The target was a MarR family transcriptional regulator from Actinomycetota.

Target sequence: MRNEPEPNWLDDEEMDAWIQVAILLSRLPHALDAQLLRDAQLTHFEYEVLASLSEAPDRTLRMSTLAELANGSLSRLSHVVTRLEKREWVQRRPCPEDGRYTNASLTGAGWDKVVETAPGYAANVRELVVDRLSRAQLRQLAAIGRRINGIPPGSRQPTAYRSSTTPDSKARD

Starting minibinder sequence: SETIFDRLEKLKESLVRELEETKPKTAKEVIAIVEPFLEKLEELTANEGADGETVLDRGQFFAGQMLFIFVNRVEKQ

This is the structural model for those sequences.
């Protein structure tokens, strides 16, 4: 007899559900990168940075806020932003309210890149996920996602994730 | 041409194939199959910058899931 209690292992039904989640987490990042690299010469992470900026007030976010896309890694984000700056799509500037912090802003060329790229990205999301589901399944997926993420019904998504697929909702600003 | 992201997918496929073909019976056997994948992942991502960090994160997560799934199977038996 072991000195410790056994873990509360998953039963067959619980494991089947978890495996489907794990497969999505494994396959979707690659499929999203593949389309964007082919059609726009962007990784998915680069596109998420551009899209998040496009939805932000004044197309500007603090670097620490953007780092949420990288699990809080400012180092990883900074390397990516440097690549986007070299393409003149993003600029970094000191935060006007506290110069110790840095903001990232989307340029006019960066905005044009998002507008150009978004339709192909949306089509890929449809092919990978949305068009494979009934309307009822799609609503359930959203409800399941919110419950797992701890997001109350009717709440807004975190700023970094709101616009990755639909920049048009903020483009009118 | 083949990207670092494509190379990761090939490593993942190889790990899954090894686990399914070997049919490990103990947690130690599962770990022994997963460890070489982690070594290859470190080699693949060395000196690859931000894309290397992304691939390392994804590969480590995948290895963790394979370990969890297969250990859960053998320990529940």

All structures here were predicted, and the binding outcomes were computed from them rather than measured.

## Trial 1: F5L, F68N, E75V

The F5L, F68N, E75V variant was set against the starting design, the first parent, and its predicted binding was far inferior. In the parent, F5 on helix 1 lay against target L37 and T43. On helix 3, F68 nestled among target L10, M15 and W18, and E75 touched target W9. The variant could not be placed reliably. Putting a small, polar asparagine against a hydrophobic patch was a plausible cause, though any of the mutations could have contributed.

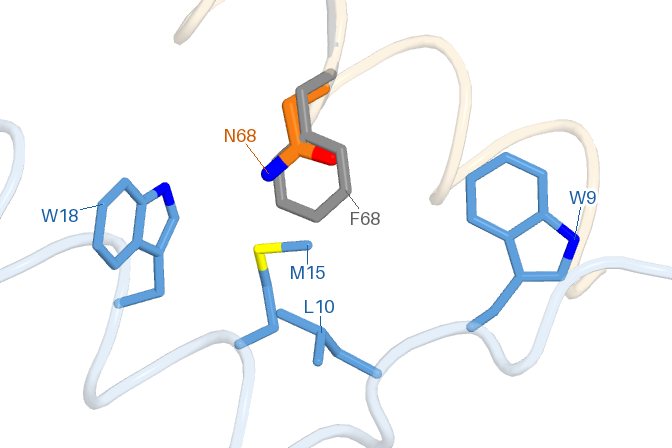
F68N overlaid on the parent's pose, with the old side chain in gray, the new one in orange, and target W9, L10, M15 and W18 in blue. Dashes in these pictures mark polar contacts in a single prediction; only those that persist from model to model count as bonds in the text.

## Trial 2: R58Q, A63L, V71I

The binder bearing R58Q, A63L and V71I was predicted to stick far worse than the parent. Binder R58 had rested on target P29 and formed a salt bridge with target D33, while V71 met target W9 and A63 had no lasting partner. No trustworthy complex emerged. Neutral glutamine cannot form a salt bridge, which made R58Q the leading suspect.

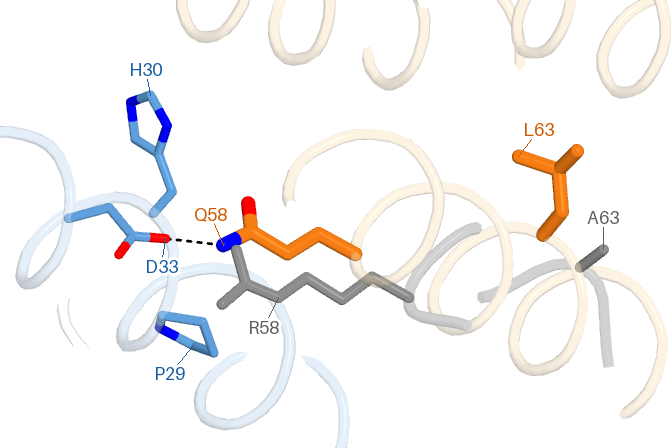
R58Q and A63L, shown with target P29, H30 and D33.

## Trial 3: T54E, F61V, R73L

Adding T54E, F61V and R73L made modelled binding weaker. Binder T54 had hydrogen-bonded to target R76, F61 had covered target L25, and R73 had only grazed target I19. Valine may have been too short to replace the aromatic ring, but the variant's placement was too uncertain to tell.

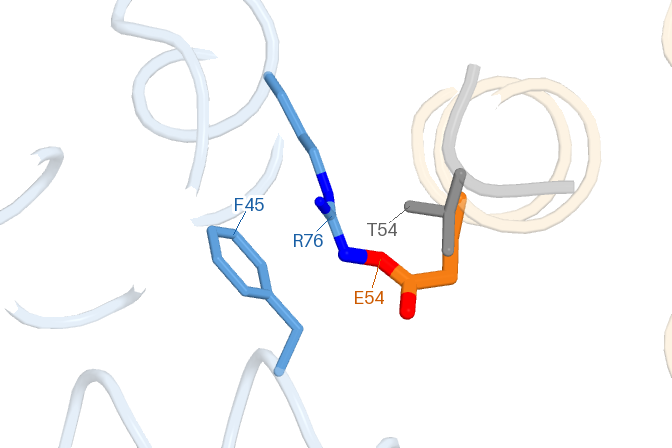
T54E, shown with target F45 and R76.

## Trial 4: A50M, F68K, R73N

When A50M, F68K and R73N were introduced, predicted binding was greatly weakened. Binder A50 had sat against target H79, and R73 had offered little contact to lose. The variant had no dependable binding mode. Lysine at position 68 would have brought a charge to target L10, M15 and W18, and burying an unpaired charge is generally costly.

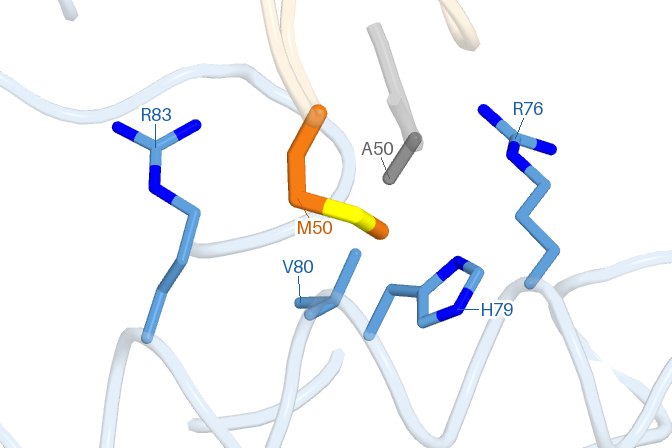
A50M, shown with target R76, H79, V80 and R83.

## Trial 5: D57Q, R58L, N72I

The D57Q, R58L, N72I variant was predicted to bind far less tightly than the parent. Binder D57 and R58 had formed salt bridges with target R76 and D33, respectively. Binder N72 had touched target W9 and M15 and hydrogen-bonded to the backbone of target L10. The replacements removed both charges and the amide at 72, which probably explained why no convincing complex was found.

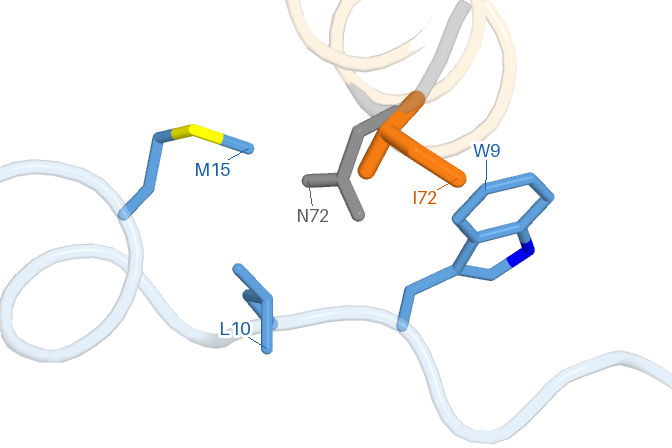
N72I overlaid on the parent's pose, beside target W9, L10 and M15.

## Trial 6: A50P, T54D, N72Q

With A50P, T54D and N72Q, computed engagement of the target intensified, and this variant became the parent. Binder P50 kept alanine's contact with target H79 and also reached V80. Binder D54 traded threonine's hydrogen bond for packing against target R76, despite lying near the like charge of target D33. Binder Q72, a longer amide, preserved asparagine's interactions.

Elsewhere, binder F5 reached target D33 and binder K76 gained a hydrogen bond to the target's L10 backbone, while binder I69 lost target M15. The gain could not be assigned to one mutation.

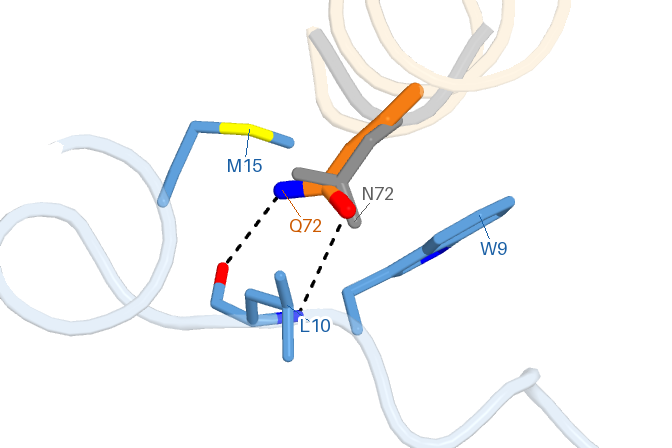
N72Q, shown with target W9, L10 and M15.

## Trial 7: P50E, R58S, Q72L

Set against the new parent, the P50E, R58S, Q72L variant was far inferior in predicted binding. Its position on the target was unresolved. Serine could not replace the salt bridge to target D33, leucine's side chain could not hydrogen-bond to target L10, and glutamate put a charge where proline had met target H79 and V80. Any of these might have mattered.

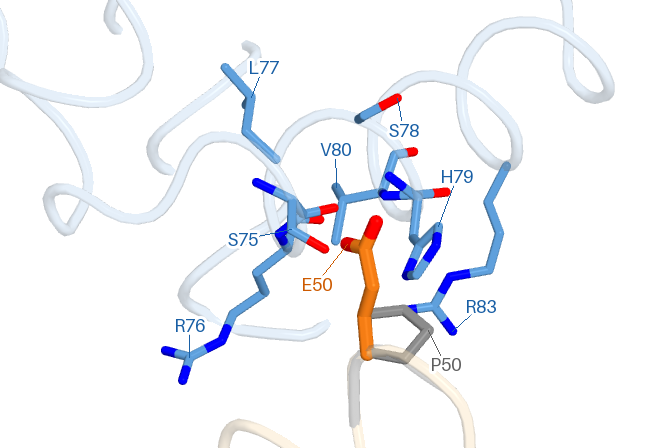
P50E overlaid on the parent's pose, near target R76, H79, V80 and R83.

## Trial 8: E9D, R58T, F68Y

The binder carrying E9D, R58T and F68Y was expected to stick much worse than the parent. Binder E9 had leaned on target H30, and aspartate has less reach. Threonine removed the charge facing target D33, while tyrosine added a hydroxyl to the ring that had met target L10, M15 and W18. With no reliable structure, and R58 changed too, the two conservative mutations could not be judged separately.

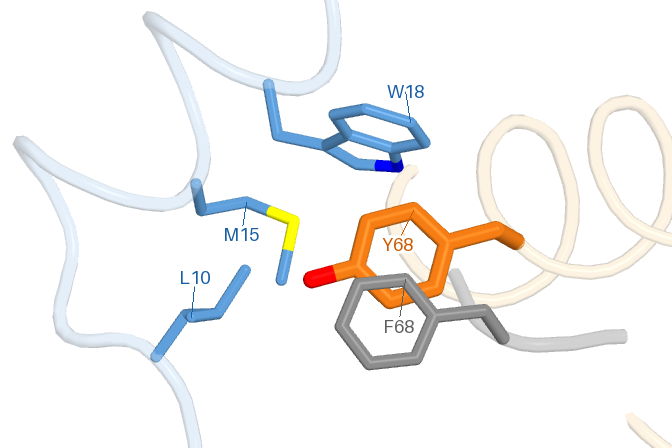
F68Y, shown with target L10, M15 and W18.

## Trial 9: E42K, D51E

Adding E42K and D51E made predicted binding tighter, and both were carried forward. Binder position 42, on helix 2, had no stable target contact before or after. Binder E51 retained aspartate's salt bridge with target R83 and also reached target T43, although it approached the negative charge of target E46. Glutamate's extra methylene offered the more direct explanation, but a longer-range electrostatic effect of E42K remained possible.

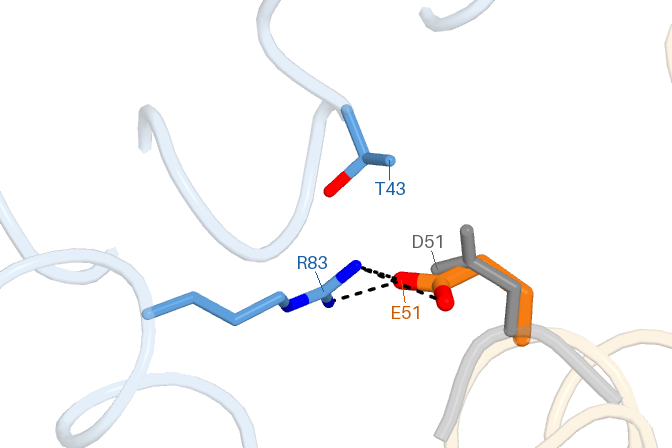
D51E, shown with target T43 and R83.

## Trial 10: S1H, E18D

When S1H and E18D were introduced, modelled binding was left essentially unchanged, and the parent was retained. Neither binder position made a persistent target contact with either side chain, consistent with the lack of effect.

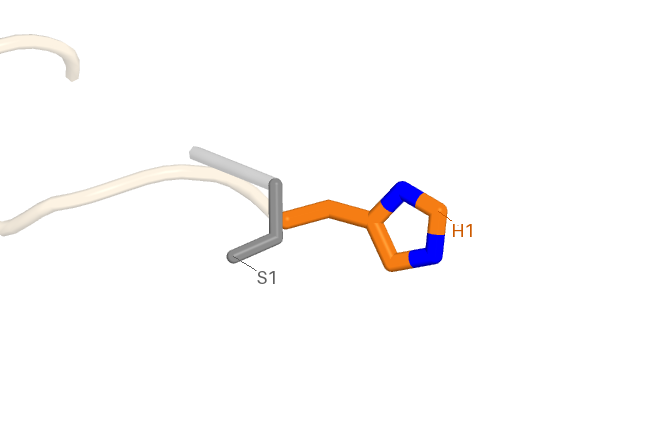
S1H, with no target residue near enough to be drawn.

## Trial 11: E18D, Q65A, V71I

The E18D, Q65A, V71I variant was predicted to bind more tightly than the parent, and replaced it. Binder D18 stayed out of the interface, and I71 brushed target W9 as lightly as valine had in the parent. Binder Q65 had packed against and hydrogen-bonded to target W18, whereas alanine merely grazed target A22. Meanwhile, binder F61 gained contact with A22.

A smaller residue at 65 may have let the neighbouring ring settle closer, although Q65A was not tested alone. An interface hydrogen bond can be worth little, because its partners must give up bonds to water.

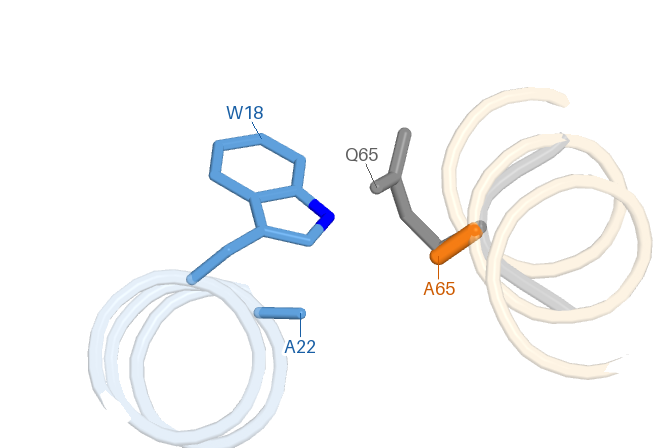
Q65A, shown with target W18 and A22.

## Trial 12: R58K, A65F

With R58K and A65F, predicted engagement of the target waned sharply. Binder K58 still touched target P29 but lost the salt bridge to target D33, so positive charge alone did not reproduce arginine's interaction. Binder F65 contacted target W18, A22 and L25, yet binder F61 lost A22. The broken bridge, competition between the rings, or both may have outweighed the new packing.

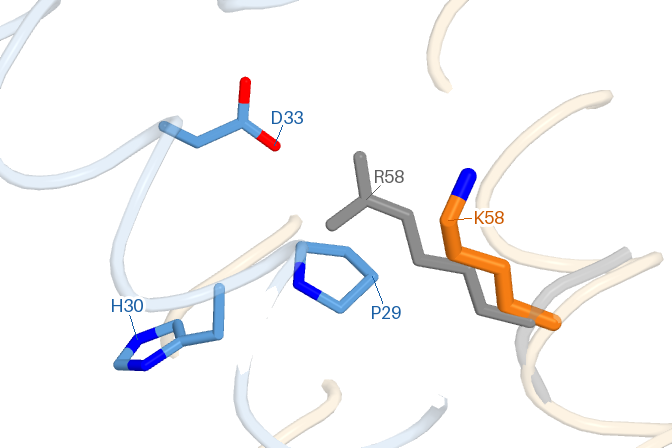
R58K, shown with target P29, H30 and D33.

## Trial 13: R58M, Q72W

Compared with the parent, the R58M, Q72W variant showed far inferior computed binding. It found no well-defined place on the target. Methionine lacked the charge to pair with target D33, and tryptophan may have been too bulky for the spot where glutamine had met target W9, M15 and the L10 backbone.

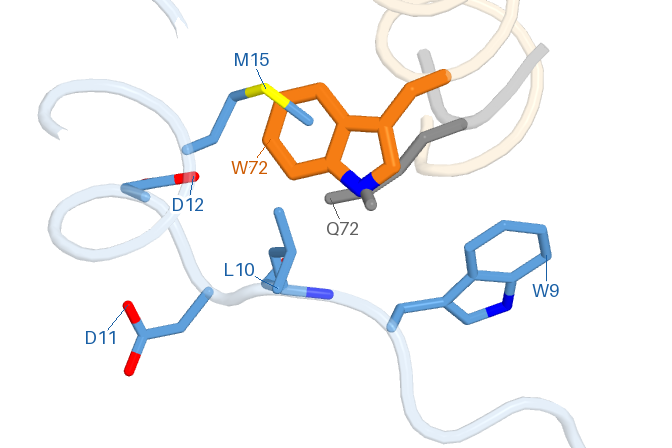
Q72W, shown with target W9, L10, D11, D12 and M15.

## Trial 14: P50Y, E53Q

The binder bearing P50Y and E53Q was predicted to stick less well than the parent. By then, binder P50 contacted target R76, H79 and V80, and tyrosine kept the first two but lost V80. Binder E53 had rested against target R76, whereas glutamine made no consistent contact, and binder D54 also lost its packing there. A compact residue with acidic neighbours seemed better suited to this basic patch.

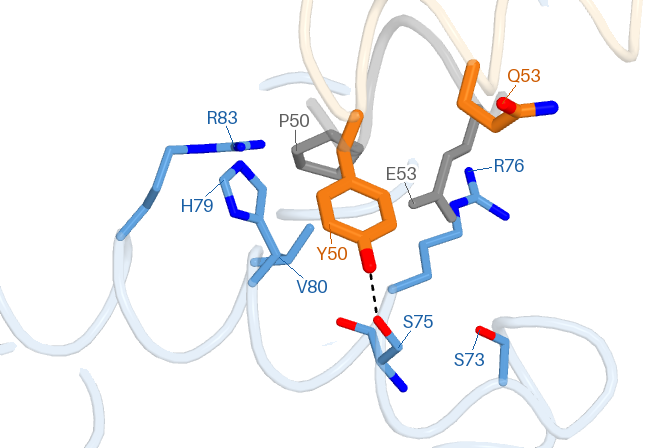
P50Y and E53Q, near target R76, H79, V80 and R83.

## Trial 15: D6N, K12Y, E51D

Adding D6N, K12Y and E51D made predicted binding much weaker. Binder D6 had hydrogen-bonded to target H30, and K12 to both the backbone and side chain of target S26. Their replacements only skimmed those partners. Binder D51 kept the bridge to target R83 but lost target T43. A salt bridge gained between binder D57 and target R76 apparently did not compensate.

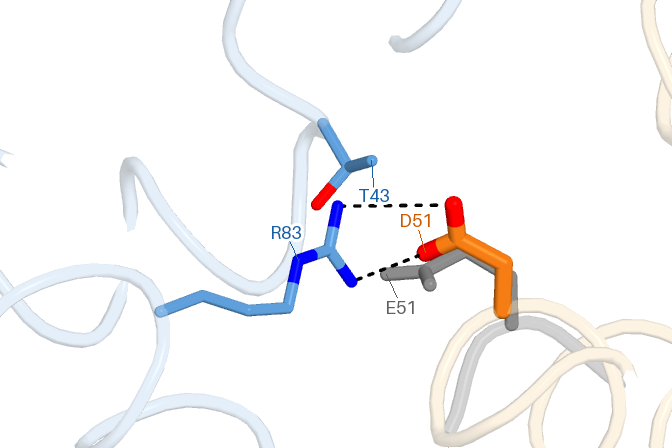
E51D, shown with target T43 and R83.

## What the predictions favored

The best design came from trial 11 and was predicted to bind far better than the start. It carried E18D, E42K, A50P, D51E, T54D, Q65A, V71I and N72Q.

Final sequence: SETIFDRLEKLKESLVRDLEETKPKTAKEVIAIVEPFLEKLKELTANEGPEGEDVLDRGQFFAGAMLFIFIQRVEKQ

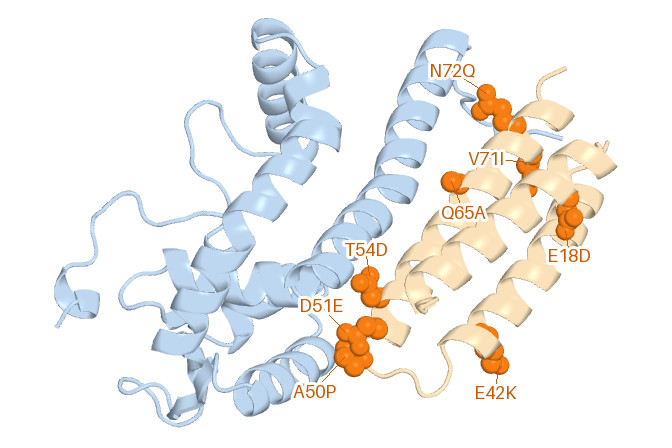
The final complex, with the target in pale blue, the binder in pale orange and the mutated side chains as orange spheres.

Because mutations came in groups, the preferences of single positions remained inferences. Along binder helix 3, the predictions favored phenylalanines against hydrophobic surface: F61 on target W18, A22 and L25, and F68 on target L10, M15 and W18. They also favored a small residue at 65 and an amide at 72 to bond with the target's L10 backbone.

The preferred charged contacts paired binder R58 with target D33, binder E51 with target R83, and binder E53 and D54 with target R76, beside a compact P50. On helix 1, the best design kept F5 against target L37 and T43, with D6 and K12 hydrogen-bonding to target H30 and S26.

Above all, the predictions argued against replacing binder R58, since every variant lacking it fared far worse, even with lysine. They also disfavored designs with added polarity at 68, bulky residues at 50 or 65, hydrophobic residues at 72, or broken hydrogen bonds from helix 1.